Interviewer: A lone arginine sits on a short strand in a lysine-rich site of our target, the H15 domain-containing protein from Mucorales.

The target sequence is: MAATRLSAGKIVKHLIAKNGPMTTQKLFEFVPTYPQQFVSKTHLKQKILKSLEGEGVLYKQVHRETAASKPNWQWQFRNAENVEKYKNAL

The starting binder, a nanobody numbered sequentially along its chain, is: EVQLVESGGGLVQPGGSLRLSCAASGFTFSSYELSWVRQAPGKGLEWIGEISTGGRTLYNPSLKSLVTISRDNSKNTLYLQMNSLRAEDTATYYCTAERHGYGDGDLVENYWGQGTTVTVSS

Here is the predicted structure of the unmutated complex.
């Protein structure tokens, strides 16, 4: 019926630690991979990412490949020490 | 033993309203964040929204105008009020309960009910 399991937040932190900064769209590609943790894209975006931002764990930073490129927003750790902490967490 | 039991589903006409209940037992209800999720036939899960331990709600933006989530900790019951129902709201509706463990929120206790079916049809 119920289980203690890895949180959706830990999965997101692991993905960013392993892959570097990621857009919301890149994170969406992993929703089917973790169906026990990610209910939907909307759940990941509106709950999980917003919670991690509100807790001060992640923030969005604009990224442009050139000054003329359209911006994209990448999620990344506010504290770089978390990269090593979560890189092999799964 | 932990139980979440949804009730209040059934047949409703388009434009109608329905209130679903989720009765909880076997855990400290007030310590858990509660959510509603639905699944239309042949489709994936859709997150409806949540209500925190403090009573703050957060809704899927596409459903925000149609639903209201509330909780009554004295009755260990979660509610979903749905209004202006349409055929596309036909689904099985699940309640969930979640509490984060110690640490950096890396572990979670998570429970799901068995679901109640809502059919919106003329």
């Amino acid at each position: 019926m119920a289980a203690t399991r890895l949180s959706a937040g830990k999965i997101v932190k692991h993905l960013i630690a392993k892959n570097g900064p990621m857009t919301t769209q890149k994170l969406f590609e992993f929703v089917p991979t973790y169906p026990q943790q990610f209910v939907s894209k909307t759940h990941l975006k509106q709950k999980i990412l917003k919670s991690l931002e509100g807790e001060g764990v992640l923030y969005k930073q604009v990224h442009r490949e050139t000054a003329a490129s359209k911006p994209n927003w990448q999620w990344q750790f506010r504290n770089a020490e978390n990269v090593e902490k979560y890189k092999n967490a799964l | 033993e932990v139980q979440l039991v949804e009730s209040g589903g059934g047949l409703v006409q388009p434009g109608g309203s329905l209130r679903l209940s989720c009765a909880a037992s076997g855990f400290t209800f007030s310590s858990y964040e509660l959510s509603w999720v639905r699944q239309a036939p042949g489709k994936g899960l859709e997150w409806i929204g949540e209500i925190s331990t403090g009573g703050r709600t957060l809704y899927n933006p596409s459903l925000k105008s149609l639903v209201t989530i509330s909780r009554d900790n004295s009755k260990n019951t979660l509610y979903l009020q749905m209004n202006s129902l349409r055929a596309e709201d036909t689904a099985t509706y699940y309640c969930t309960a979640e509490r984060h463990g110690y640490g950096d929120g890396d572990l979670v206790e998570n429970y799901w009910g068995q679901g109640t079916t809502v059919t919106v049809s003329s």

How do they meet?

Designer: All structures and binding outcomes here are computed predictions, not measurements. The binder's CDR3 loop runs along that strand, making backbone hydrogen bonds with target A3, R5 and S7. Its framework rests against target V39, T42, H43 and Q46.

Interviewer: Take D to Y at position 106, in CDR3. The aspartate forms a salt bridge with target K13, touches K10, and hydrogen-bonds to Y86 and the S7 backbone. Tell me whether the mutant is predicted to bind better or worse than the start, our baseline.

Designer: Far worse, by prediction. It has no reliable modelled pose, so its contacts are unknown. Losing a negative charge beside two target lysines is a plausible cause.

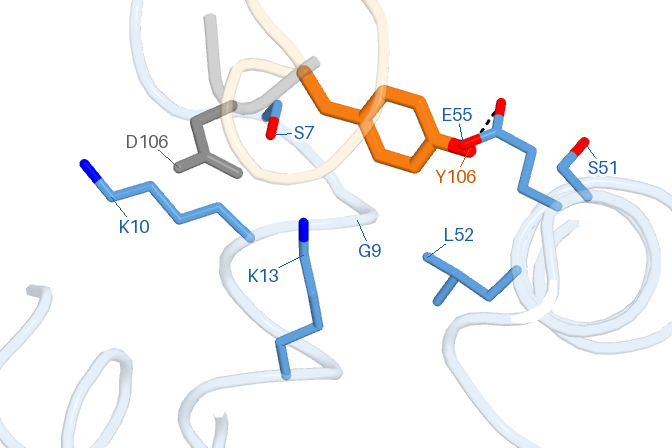
D to Y at position 106, with the old side chain gray, the new one orange, and target residues including S7, K10 and K13 blue. Each close-up shows one of several predicted models, with close polar atoms joined by dashes; the description keeps to bonds found in a majority of the models.

Interviewer: What's the likely effect of E to V at position 33, in CDR1, with Y to P at position 102, in CDR3? The glutamate pairs with target K47, while the tyrosine has no lasting contact.

Designer: Likely a gain in binding, and both edits enter the baseline. Neither new residue holds a contact with the target, but binder L58 now lies against target K47. Proline may stiffen the loop, or valine may let that lysine shift, but neither edit can be credited alone.

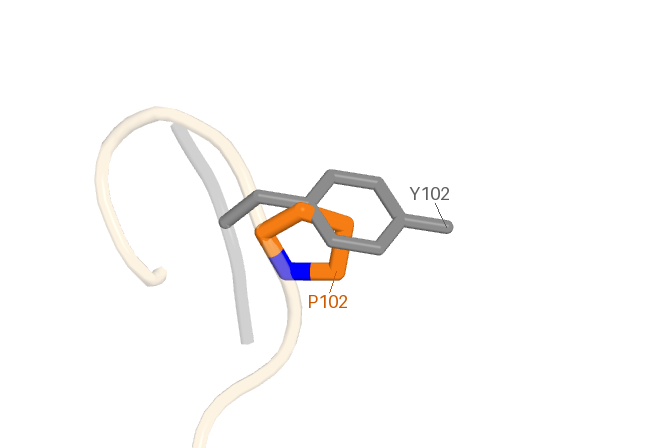
Y to P at position 102, with no target residue near enough to draw.

Interviewer: Binder V108, in CDR3, bonds to the backbone of target R5 and rests against R5 and S7. Is the mutant with V to D at position 108 worse than the baseline?

Designer: Yes, it is predicted to be far worse, with no dependable placement on the target. Although an arginine is nearby, this spot may need nonpolar packing, which aspartate cannot supply.

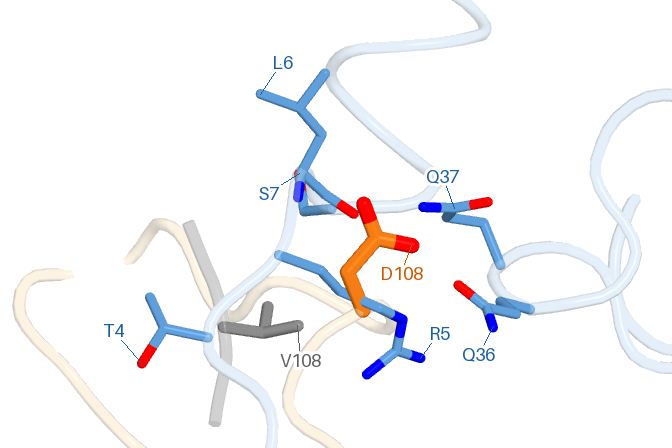
V to D at position 108, overlaid on the earlier pose beside target R5, L6 and S7.

Interviewer: Combine L to V at position 58, in CDR2, with V to I at position 108. The leucine touches target K47, and the valine R5 and S7. Might this mutant be expected to bind more poorly?

Designer: Yes, much poorer binding is expected, and no clear pose emerges. Both edits are conservative, but a shorter residue might miss the lysine, or a longer one crowd the strand. Their effects can't be separated.

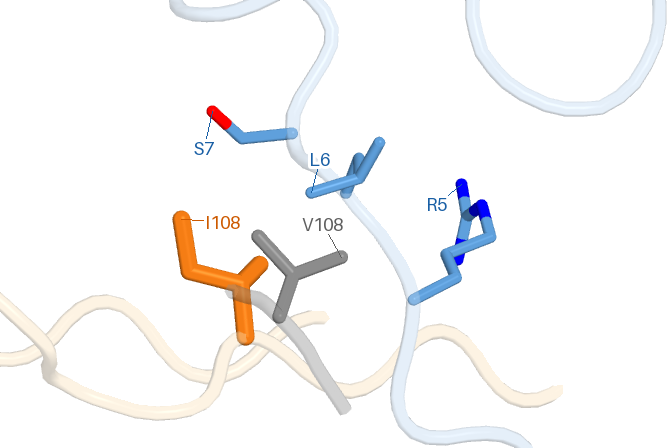
V to I at position 108, laid onto the earlier pose near target R5, L6 and S7.

Interviewer: Binder N110, in CDR3, shares a backbone hydrogen bond with target A3. Does N to Y at position 110 strengthen the modelled hold?

Designer: No, predicted binding gets weaker. Tyrosine keeps that bond and leans on target R5, but hydrogen bonds from binder D104 to target Y86 and binder G105 to target S7 disappear. The ring may be awkward for the loop to accommodate.

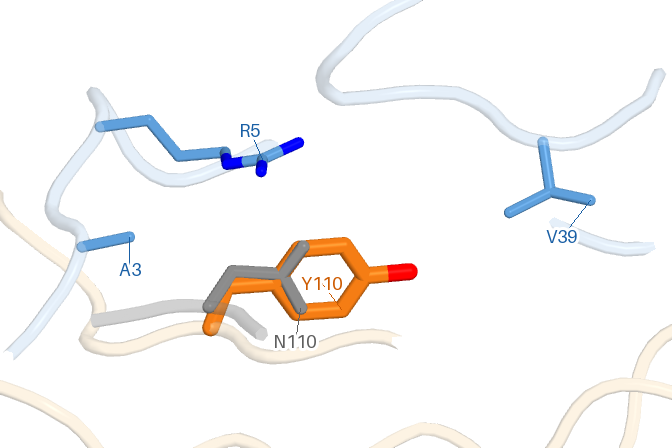
N to Y at position 110, with target A3, R5 and V39.

Interviewer: Binder L107, in CDR3, sits against target T4 and L6. Can you tell me whether L to E at position 107 improves predicted affinity?

Designer: No, computed affinity drops sharply, and the binder's placement becomes uncertain. Putting a charge against a target leucine probably costs both hydrophobic contact and favorable interactions with water.

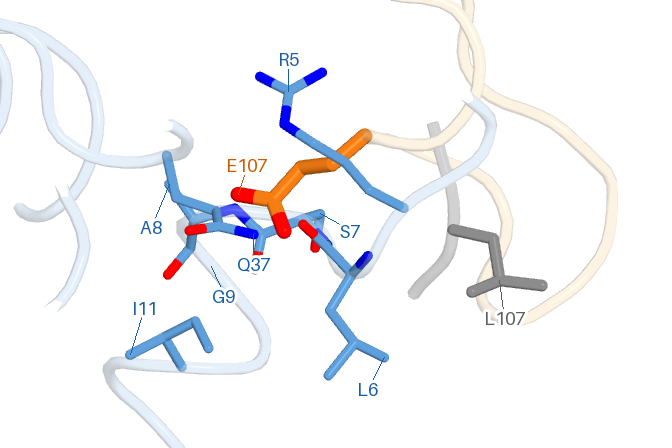
L to E at position 107, overlaid on the earlier pose near target L6, I11 and Q37.

Interviewer: In this baseline, binder D106 forms salt bridges with both target K10 and K13, besides its backbone bond to S7. Does D to P at position 106 leave computed binding better or worse?

Designer: Much worse, the prediction says, with no trustworthy pose. Proline lacks both the charge and a backbone amide hydrogen, so it could disrupt the salt bridges and the backbone pairing together.

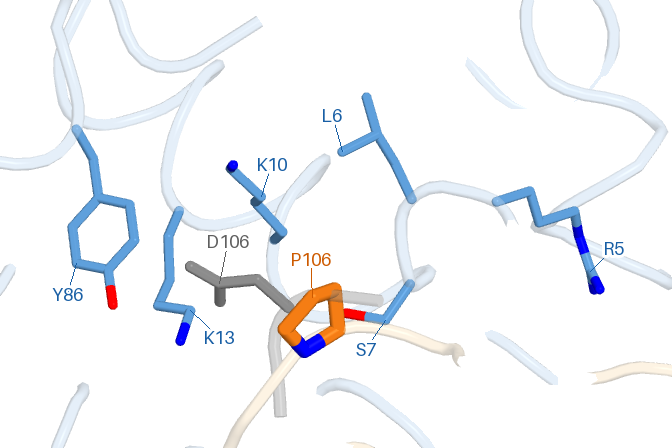
D to P at position 106, laid onto the earlier pose beside target S7, K10, K13 and Y86.

Interviewer: What's the likely effect of D to L at position 104 with V to H at position 108? That CDR3 aspartate bonds with target K85 and Y86, and the valine lies on R5 and S7.

Designer: Likely a large loss in binding. The complex is too uncertain to read contacts from. One edit removes a charge and the other puts a polar ring against the strand, and either could be responsible.

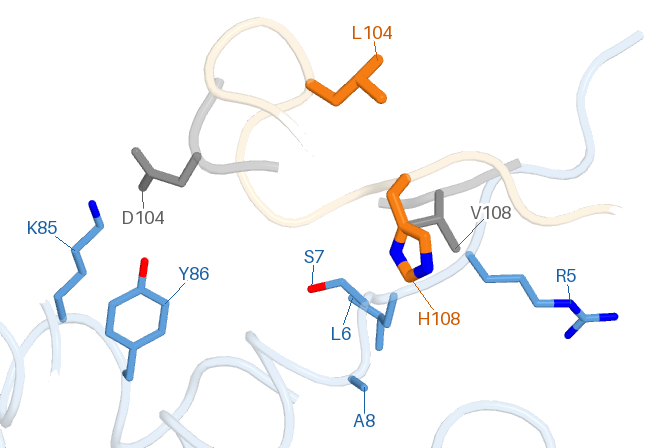
D to L at position 104 and V to H at position 108, with target R5, S7, K85 and Y86.

Interviewer: Take D to H at position 106 with V to Y at position 108, replacing the residues that meet target K10, K13, R5 and S7. Is this mutant worse than the baseline?

Designer: Yes, far worse as modelled, without a settled pose. Histidine offers the lysines no negative charge, and tyrosine may be too bulky for the valine's place, though the share of each is unknown.

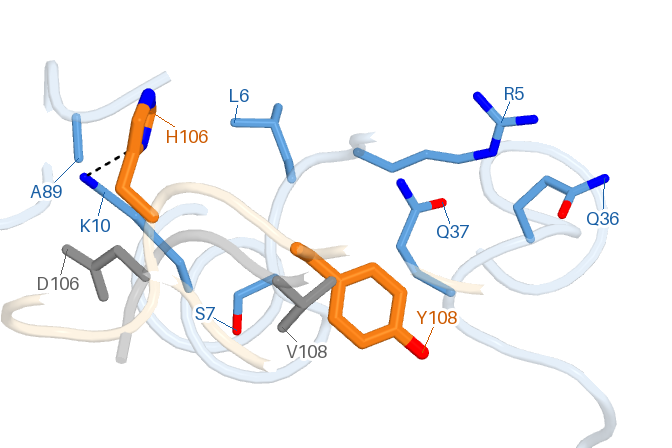
D to H at position 106 and V to Y at position 108, with target R5, S7 and K10.

Interviewer: With those same contacts at stake, might D to Y at position 106 with V to E at position 108 be expected to bind more poorly?

Designer: Yes, far poorer binding is expected, again with no reliable arrangement. The loop keeps its net charge, which suggests that charge alone is insufficient and that the placement of each side chain matters.

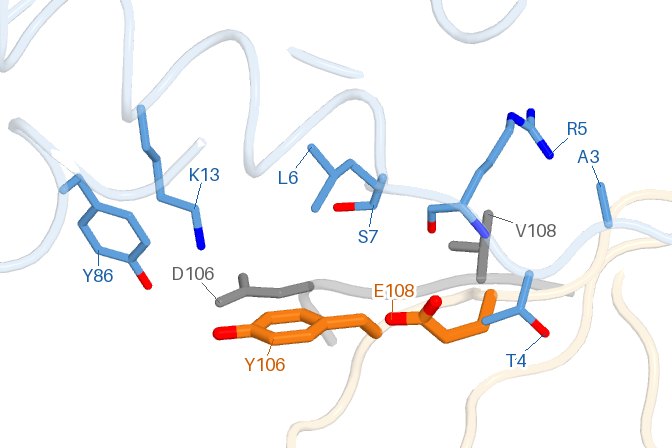
D to Y at position 106 and V to E at position 108, overlaid on the earlier pose near target R5, S7 and K13.

Interviewer: Binder G101, in CDR3, makes no consistent contact. Does G to L at position 101 strengthen the modelled hold on the target?

Designer: Yes, it greatly strengthens predicted binding, and the edit joins the baseline. Leucine only grazes target T4. Binder W47 gains contact with target V39, while binder D104 loses its bonds to target K85 and Y86. These contacts hardly explain the gain, but replacing a flexible glycine may steady the loop.

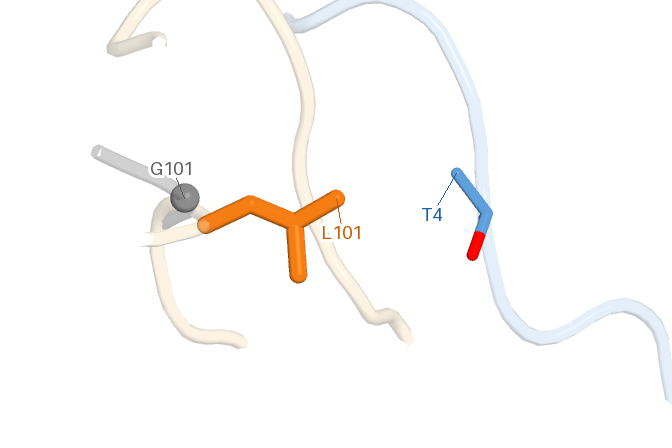
G to L at position 101, with target T4.

Interviewer: Binder L107 now rests on target L6. Does L to N at position 107 improve computed affinity?

Designer: No, predicted affinity drops. Asparagine just brushes target T4 through S7, and binder W47 loses target V39. Like glutamate, it is probably too polar to replace a contact between two leucines.

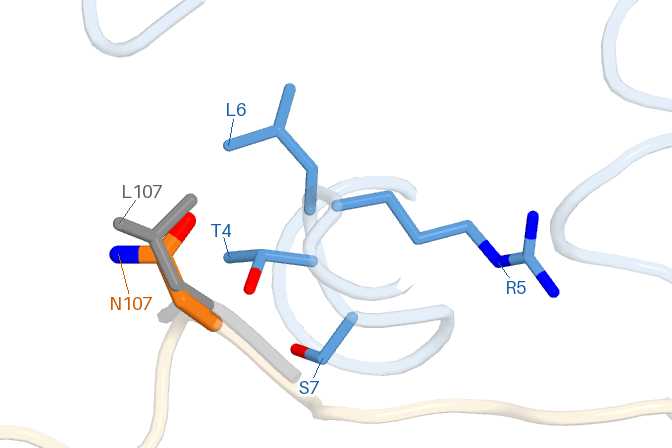
L to N at position 107, with target T4, R5, L6 and S7.

Interviewer: Binder E109, in CDR3, only skims target A3 and T4. Tell me whether E to F at position 109 leaves modelled binding better or worse.

Designer: Far worse, by prediction. Phenylalanine settles against target A2, but binder D106 loses its salt bridge to target K10. The ring may displace the loop, or the lost charge may matter near this basic surface.

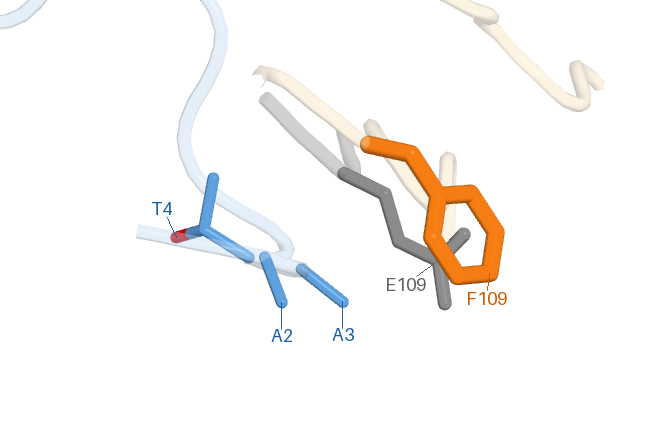
E to F at position 109, with target A2, A3 and T4.

Interviewer: What's the likely effect of D to W at position 106 with N to V at position 110? The aspartate bridges target K10 and K13, and the asparagine bonds to A3 and now touches R5.

Designer: Likely a large loss. Both backbone bonds survive, valine still meets target R5, and tryptophan lies against target K10, Y86 and A89. Both salt bridges vanish, however, and added packing apparently cannot compensate. The valine may also contribute to the loss.

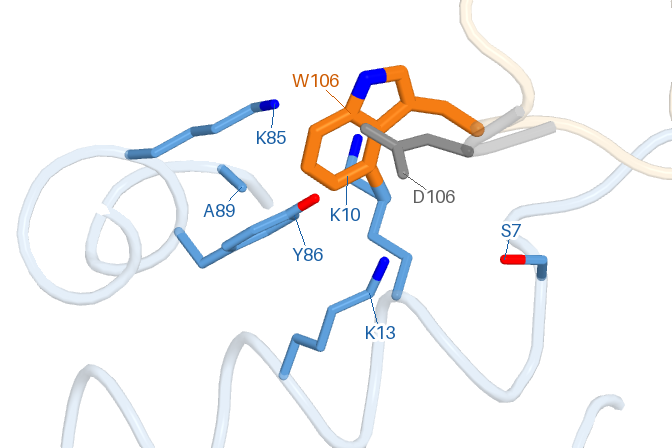
D to W at position 106, with target K10, K13, Y86 and A89.

Interviewer: Binder H100, in CDR3, has only a glancing contact with target S7. Is the mutant with H to D at position 100 worse than the baseline?

Designer: Yes, it is computed to be far worse, with no convincing pose. So light a contact doesn't explain that. The histidine may help shape the loop.

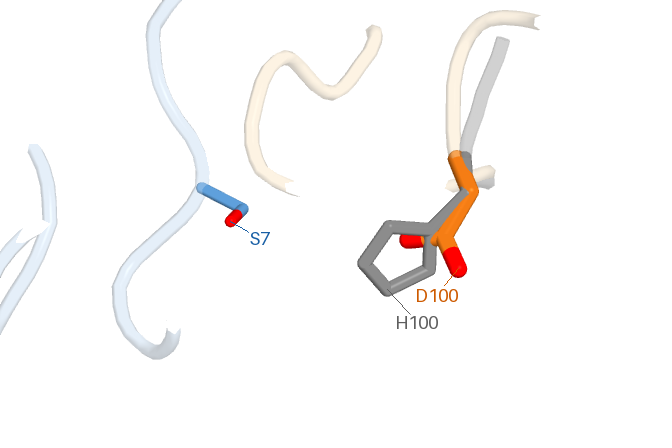
H to D at position 100, laid onto the earlier pose beside target S7.

Interviewer: Consider N to Y at position 110 on the baseline carrying L101, where the asparagine meets target A3 and R5. Might it be predicted to bind more poorly?

Designer: Yes, poorer binding is expected. Tyrosine keeps both contacts and adds a hydrogen bond to target R5, so the contacts don't account for the loss. Two baselines now disfavor this ring.

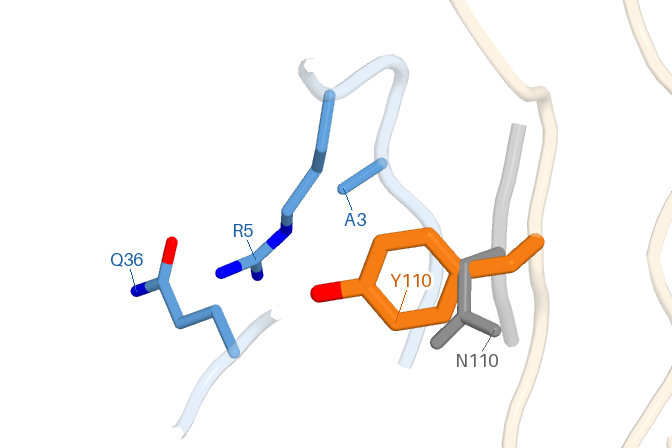
N to Y at position 110, with target A3, R5 and Q36.

Interviewer: Does D to M at position 106 with N to L at position 110 strengthen the predicted hold? The aspartate engages target S7, K10 and K13, and the asparagine A3 and R5.

Designer: No, modelled binding gets much weaker. The backbone bonds and the packing against target K10 and R5 remain, but the salt bridges go. That again points toward the missing charge, without clearing the leucine.

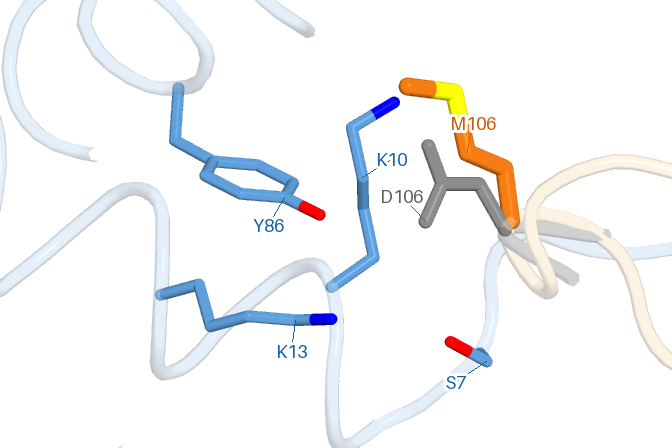
D to M at position 106, with target S7, K10, K13 and Y86.

Interviewer: Which design ranks best overall?

Designer: The one with E to V at position 33, G to L at position 101 and Y to P at position 102. It is predicted to bind far better than the start, with a confidently modelled interface.

Its sequence is: EVQLVESGGGLVQPGGSLRLSCAASGFTFSSYVLSWVRQAPGKGLEWIGEISTGGRTLYNPSLKSLVTISRDNSKNTLYLQMNSLRAEDTATYYCTAERHLPGDGDLVENYWGQGTTVTVSS

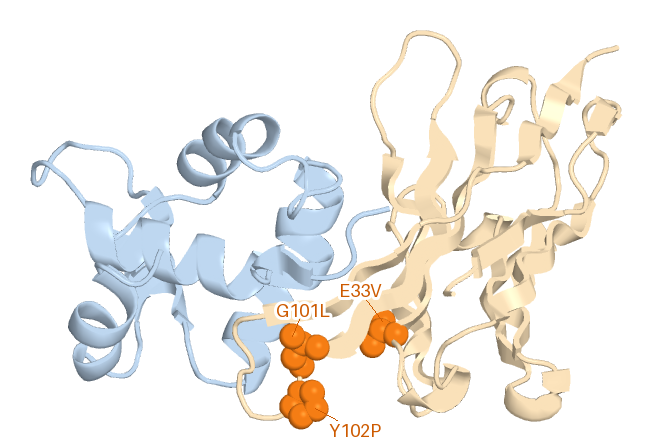
The whole final complex, with the target pale blue, the binder pale orange, and side chains that differ from the start as orange spheres.

Interviewer: What does this target want from a binder?

Designer: The predictions favor a CDR3 whose backbone at positions 106, 108 and 110 pairs with target S7, R5 and A3. They favor aspartate at 106 for target K10 and K13, hydrophobic leucine at 107 for target L6, compact valine at 108, and asparagine over tyrosine at 110.

In the second modelled patch, binder V37, L45, W47, N60 and P61 cover target V39 and the nearby helix, while binder E50 and L58 give target K47 a charge partner and a nonpolar surface. That patch is largely unvaried here, so its preferences are less certain.

The predictions also favor leucine over glycine at binder position 101, and keeping H100 and E109, although all three hardly touch the target. They argue against removing the charge at 106, putting polar residues at 107 or an acid at 108, and assuming that extra contacts will improve predicted binding.